Designing a minibinder against a Clostridium MarR regulator

One isoleucine stands out on this target, an oily side chain in a loop crowded with aspartates and arginines. It belongs to a MarR family winged helix-turn-helix transcriptional regulator from Clostridium, possibly just one domain of the protein. All structures and outcomes here are computed predictions, and none comes from an assay.

The target: MRSSKEFNEHILLGRLESKIYYEWCQKKGISYSLLQILDLLYEYPDGVEAKFISETMFIYKQTLTGLLKQLHNNGYIKTEKDIIDKRRKLISLTDKGTIYVESILNDLYKKEDLVFNCLNDEEKITFNKLYKKIVTNLQKELGEESE

The starting binder, 94 residues long: EFSLEEIKILKFLARKHRHLYQLARHLIISAYKSKKKTERAVNYIINELIFKKPSKEELKDMIFAVKELIKTSKNKEVLKELEKELEEMLKEKE

That isoleucine, the target's Ile84, meets the binder's Phe2, Ile7, Leu10 and Tyr21. The binder's second helix lies against the target's Phe52 and the stretch from Glu43 to Glu49, while its third reaches Lys132. Substitutions always refer to the binder, and each mutant is built on and compared with the best design so far, the incumbent.

Mutant 1, R25Q+I50S. The binder's Arg25 hydrogen-bonds to the backbone of the target's Asp46, and Ile50 rests against the target's Lys132. The calculation disfavors the pair and cannot place the binder reliably. Losing a positive charge near acidic loops could be responsible, as could losing a hydrophobic contact.

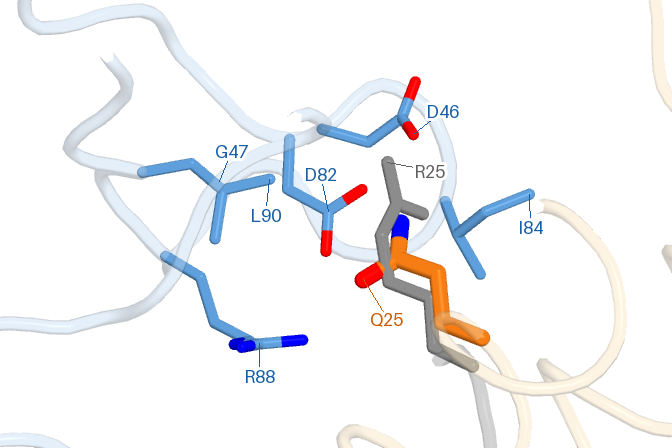
R25Q near the target's Asp46, Asp82 and Ile84, with the old side chain gray, the new one orange and target residues blue. Each close-up shows one of several predicted models, with close polar atoms joined by dashes; a bond that most other predictions lack is treated as absent in the text.

Mutant 2, A14I+R40F. Ala14 bonds through its backbone to the target's Arg88, and Arg40 forms a salt bridge with the target's Glu43. Predicted binding is about unchanged, so the incumbent stays. Ile14 only grazes the target's Ile84 and Asp85, and Phe40 finds no lasting partner. The Glu43 bridge appears dispensable, at least in this combination.

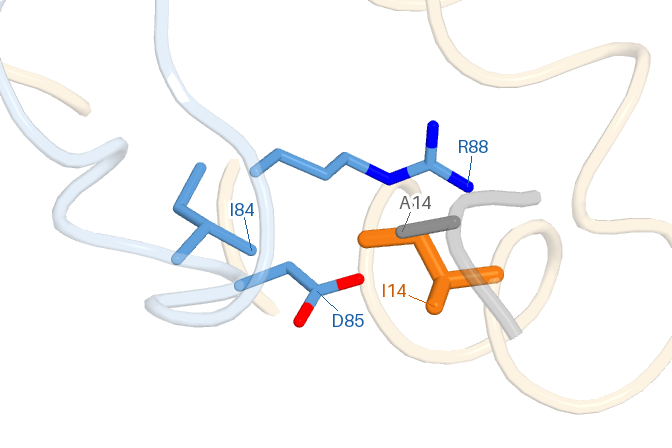
A14I beside the target's Ile84, Asp85 and Arg88.

Mutant 3, H26D+K52L. His26 lies against the target's Glu43 and Tyr44 and hydrogen-bonds to the former, while the binder's Lys52 brushes the target's Glu55. This mutant is expected to be a weaker binder. No dependable structure of the complex emerges, but aspartate would plausibly repel Glu43, and leucine gives up any attraction to Glu55.

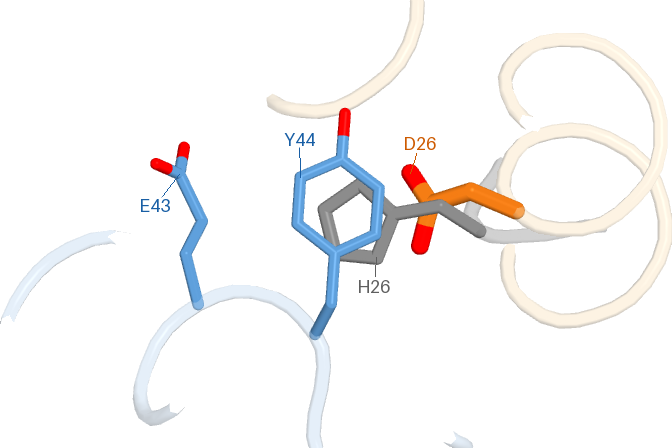
H26D with the target's Glu43 and Tyr44.

Mutant 4, Q22R+E92I. Gln22 nestles against the target's Val48 and Phe52, whereas Glu92 has no regular contact with the target. The pair is disfavored by the calculation, and the binder's position is uncertain. Arginine may be too long for glutamine's spot, though an effect of Ile92 on the binder's fold cannot be excluded.

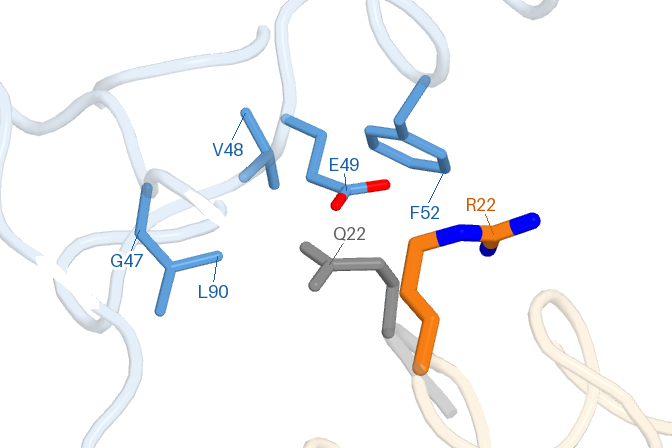
Q22R among the target's Val48, Glu49 and Phe52.

Mutant 5, R18P+F51H. Arg18 makes a salt bridge with the target's Glu49 but also sits close to the like-charged Arg88. Phe51 skims the target's Phe58 and Gln139. The calculation strongly favors this mutant, which becomes the incumbent. Pro18 just reaches Arg88, and the backbone of His51 bonds to Gln139. The binder's Tyr21 now also leans on Arg88, and Gln22 bonds to the Glu49 backbone. Relief of charge repulsion may let the helix settle, although neither substitution is tested alone.

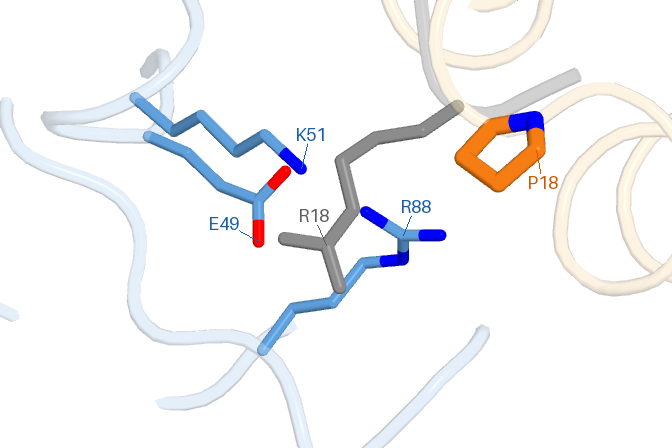
R18P near the target's Glu49, Lys51 and Arg88.

Mutant 6, K11I+H26L. Lys11 lightly touches the target's Ile84, and His26 still has its hydrogen bond to Glu43. The result is expected to be a much weaker binder. Ile11 gets no better hold on Ile84. Leu26 keeps contact with the target's Tyr44 but loses Glu43, and Gln22 lets go of the Glu49 backbone. Leucine's inability to hydrogen-bond through its side chain is a likely contributor.

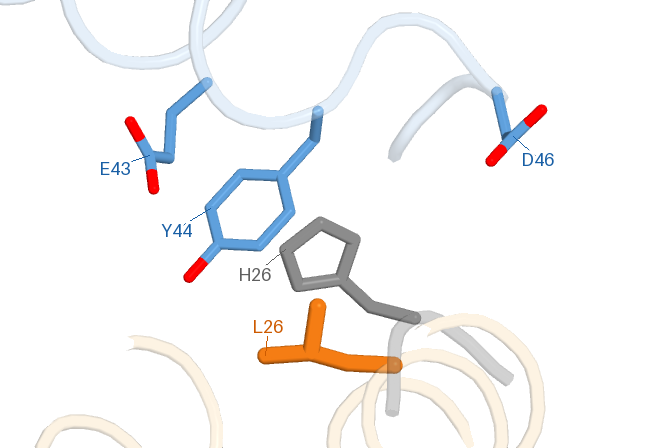
H26L beside the target's Glu43, Tyr44 and Asp46.

Mutant 7, R25E+H26Q. In the incumbent, Arg25 both bonds to the target's Asp46 backbone and pairs with Asp82, while His26 holds Glu43 and Tyr44. The calculation heavily disfavors the change and yields no trustworthy binding arrangement. Glutamate would face acidic neighbors, and glutamine, though polar, may be a poor stand-in for the histidine ring.

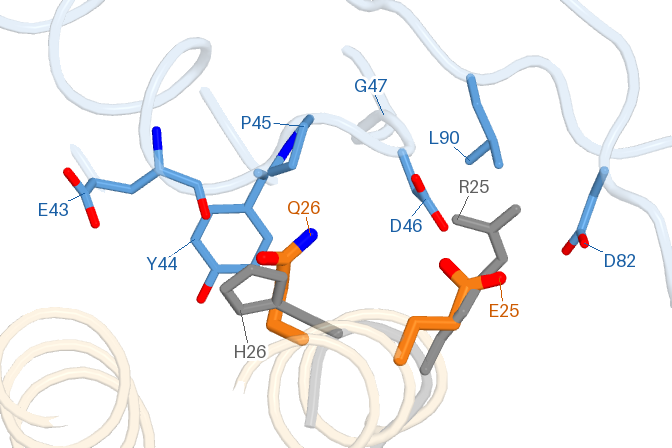
R25E+H26Q with the target's Glu43, Tyr44, Asp46 and Asp82.

Mutant 8, A14Q+I29Q. Ala14 touches the target's Asp85 and bonds through its backbone to Arg88, and Ile29 rests on the target's Asp46. A weaker binder is expected. Gln14 trades the Arg88 bond for one to Asp85, and Gln29 stays against Asp46. Gln22 again loses its bond to the Glu49 backbone, hinting that the binder shifts unfavorably.

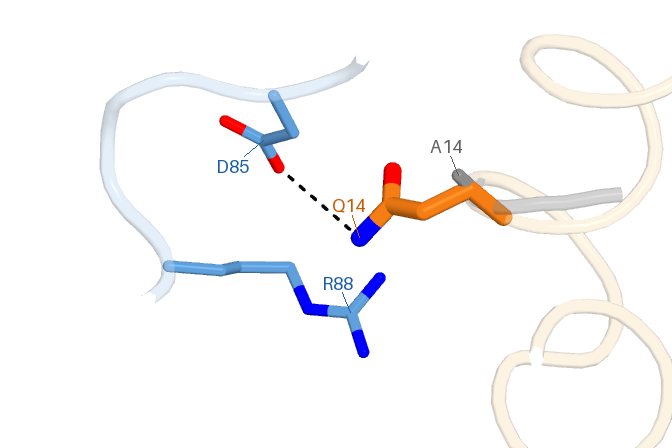
A14Q next to the target's Asp85 and Arg88.

Mutant 9, H19F+H51R. His19 has no consistent partner in the incumbent, and His51 makes its backbone bond to the target's Gln139. This combination is disfavored by the calculation. Phe19 reaches the target's Phe52 and Glu55, while Arg51 keeps the Gln139 bond, touches Thr56 and bonds to the Glu55 backbone. The binder's Arg25, however, loses its salt bridge with Asp82, which may outweigh those gains.

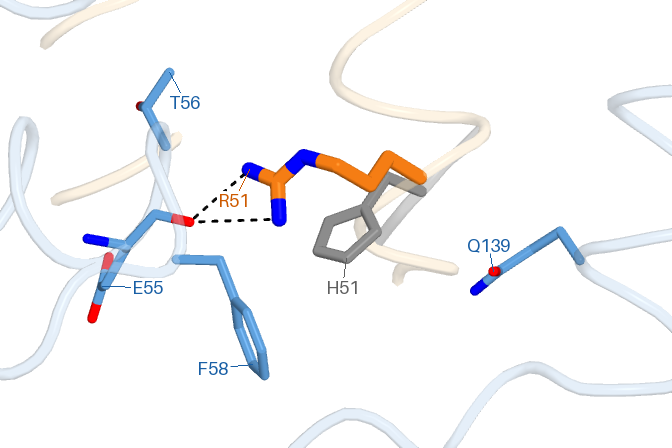
H51R among the target's Glu55, Thr56, Phe58 and Gln139.

Mutant 10, P18A+I50L. Pro18 grazes the target's Arg88, and Ile50 sits against the target's Lys132 and Thr136. The mutant is expected to be a far weaker binder. Ala18 touches Arg88 just as lightly, but Leu50 only skims Lys132 and Gln139. The binder also loses the links from Gln22 to Glu49, Arg25 to Asp82 and His51 to Gln139. Proline's rigidity, isoleucine's branched shape or both may keep the interface aligned.

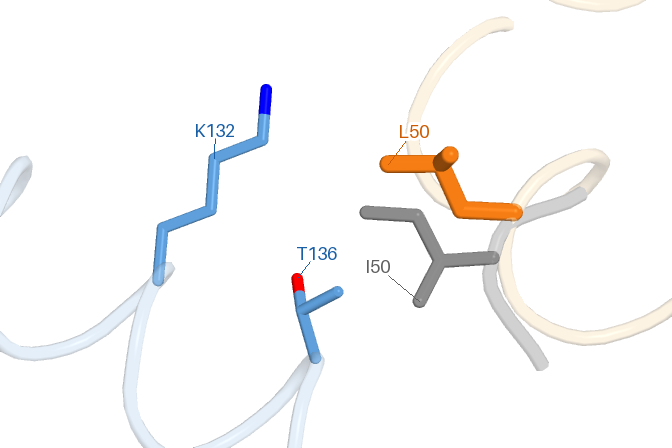
I50L beside the target's Lys132 and Thr136.

Mutant 11, F2Y+L23V. Phe2 covers the target's Ile84, and Leu23 meets the target's Phe52. The calculation strongly disfavors the pair. Tyr2 still covers Ile84, but Val23 falls out of contact and the binder's Ile50 leaves Lys132. The simplest reading is that valine is too short to reach the aromatic ring.

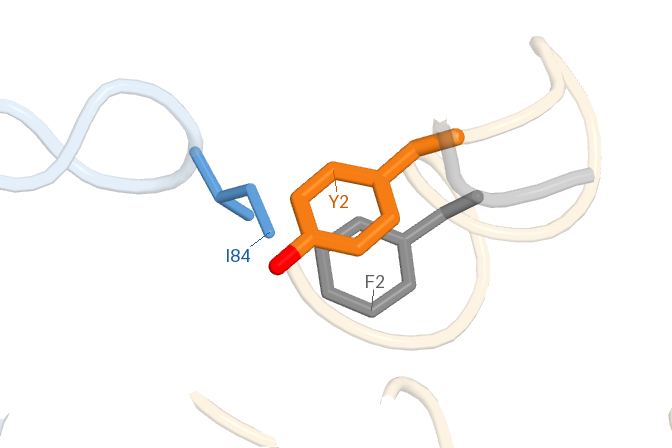
F2Y against the target's Ile84.

Mutant 12, E48N+K53R. Glu48 brushes the target's Thr56. The binder's Lys53 touches the target's Gln139 and Ser146 and bonds to the Glu144 backbone. This mutant is expected to be a stronger binder and takes over as incumbent. Asn48 makes no persistent contact, while Arg53 stays against Gln139, forms a salt bridge with Glu145 and bonds through its backbone to Ser146. Arginine's broad charged tip probably suits this acidic tail, though removing Glu48's charge may also help.

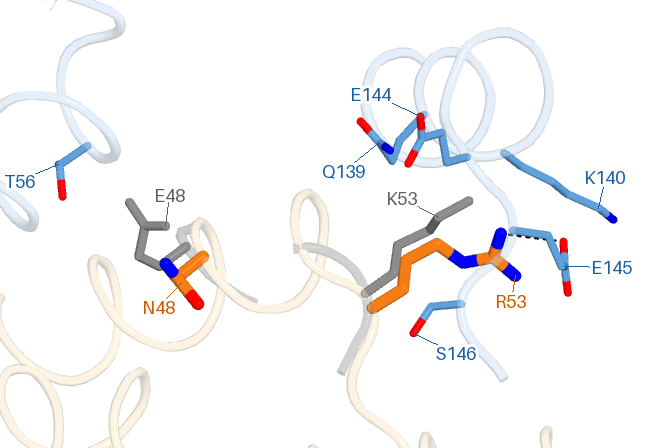
E48N+K53R near the target's Thr56, Gln139, Glu145 and Ser146.

Mutant 13, A14S+Q22D. Ala14 rests on the target's Asp85, and Gln22 touches the target's Val48 and Phe52 while bonding to the Glu49 backbone. A much weaker binder is expected. Ser14 bonds to Asp85 and Arg88. Asp22 keeps Phe52 and pairs with Arg88, but it loses the backbone bond and brings a negative charge close to Glu49. That repulsion may unseat the binder, since its distant links to Thr136, Gln139 and Glu145 also give way.

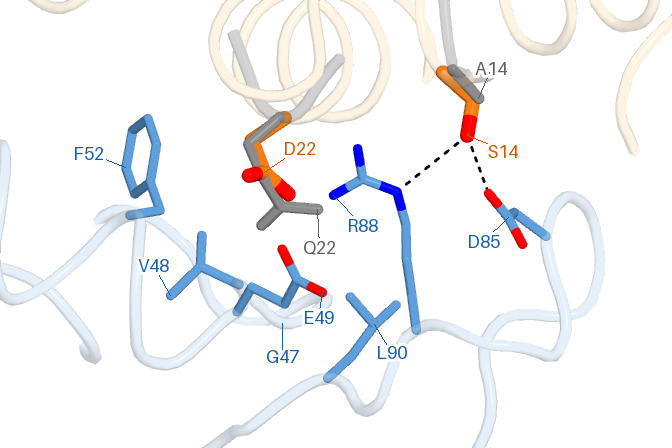
A14S+Q22D with the target's Glu49, Phe52, Asp85 and Arg88.

Mutant 14, K37R+N75Q. Neither Lys37 nor Asn75 is in steady contact with the target. The calculation disfavors the mutant. Arg37 grazes the target's Glu43 and Pro45, and Gln75 remains unengaged. The binder's Tyr44 gains a bond to Asp39, but Ala14 leaves Asp85 and Gln22 loses Val48 and Glu49. The local contacts do not explain this rearrangement.

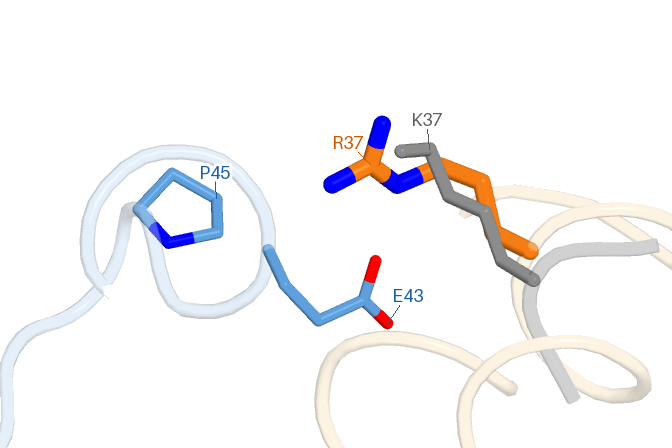
K37R near the target's Glu43 and Pro45.

Mutant 15, H51I+K52L. His51 has its backbone bond to the target's Gln139, and the binder's Lys52 now forms a salt bridge with the target's Glu55. The pair is heavily disfavored by the calculation. Neither new residue holds on to the target, and the binder's bridges from Arg53 to Glu145 and from Glu85 to Lys132 disappear, along with Gln22's backbone bond to Glu49. Hydrophobic side chains seem ill suited to this polar edge.

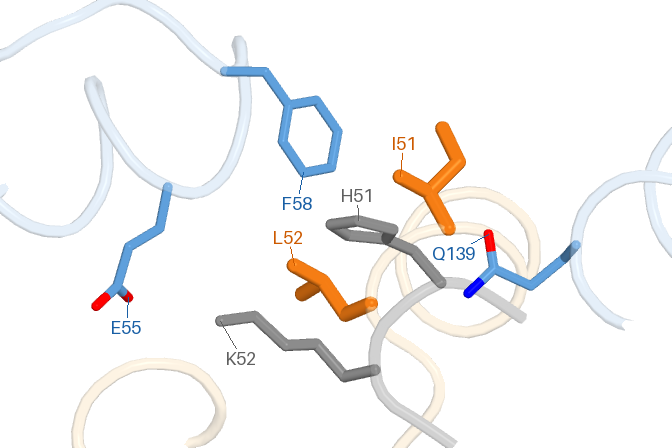
H51I+K52L beside the target's Glu55, Phe58 and Gln139.

The overall best is mutant 12, which carries R18P+E48N+F51H+K53R. It is expected to be a much stronger binder than the starting design, and its interface is predicted with confidence.

The final sequence: EFSLEEIKILKFLARKHPHLYQLARHLIISAYKSKKKTERAVNYIINNLIHKRPSKEELKDMIFAVKELIKTSKNKEVLKELEKELEEMLKEKE

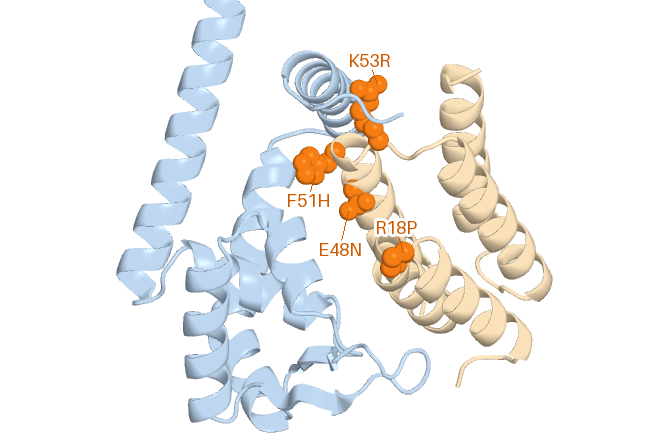
The final complex, with the target pale blue, the binder pale orange and side chains that differ from the start as orange spheres.

What does this target want? Because substitutions come in pairs, preferences at single positions are inferences. The predictions favor a binder that shields the target's Ile84 with hydrophobic and aromatic side chains at positions 2, 7, 10 and 21, and reaches Phe52 with leucine at 23. Along the second helix, they favor proline at 18 beside Arg88, neutral glutamine at 22 for the Glu49 backbone, arginine at 25 by Asp46 and histidine at 26 against Glu43 and Tyr44. Farther on, they favor isoleucine at 50 against Lys132 and Thr136, histidine at 51 by Gln139, and positive charges at 52 and 53 for Glu55 and Glu145.

They disfavor designs with acidic residues at 22, 25 or 26, a shorter side chain at 23, or aliphatic replacements at 26, 51 and 52. Above all, they argue against buying a new local contact at the cost of the existing polar network, especially the bond from the binder's Gln22 to the target's Glu49 backbone.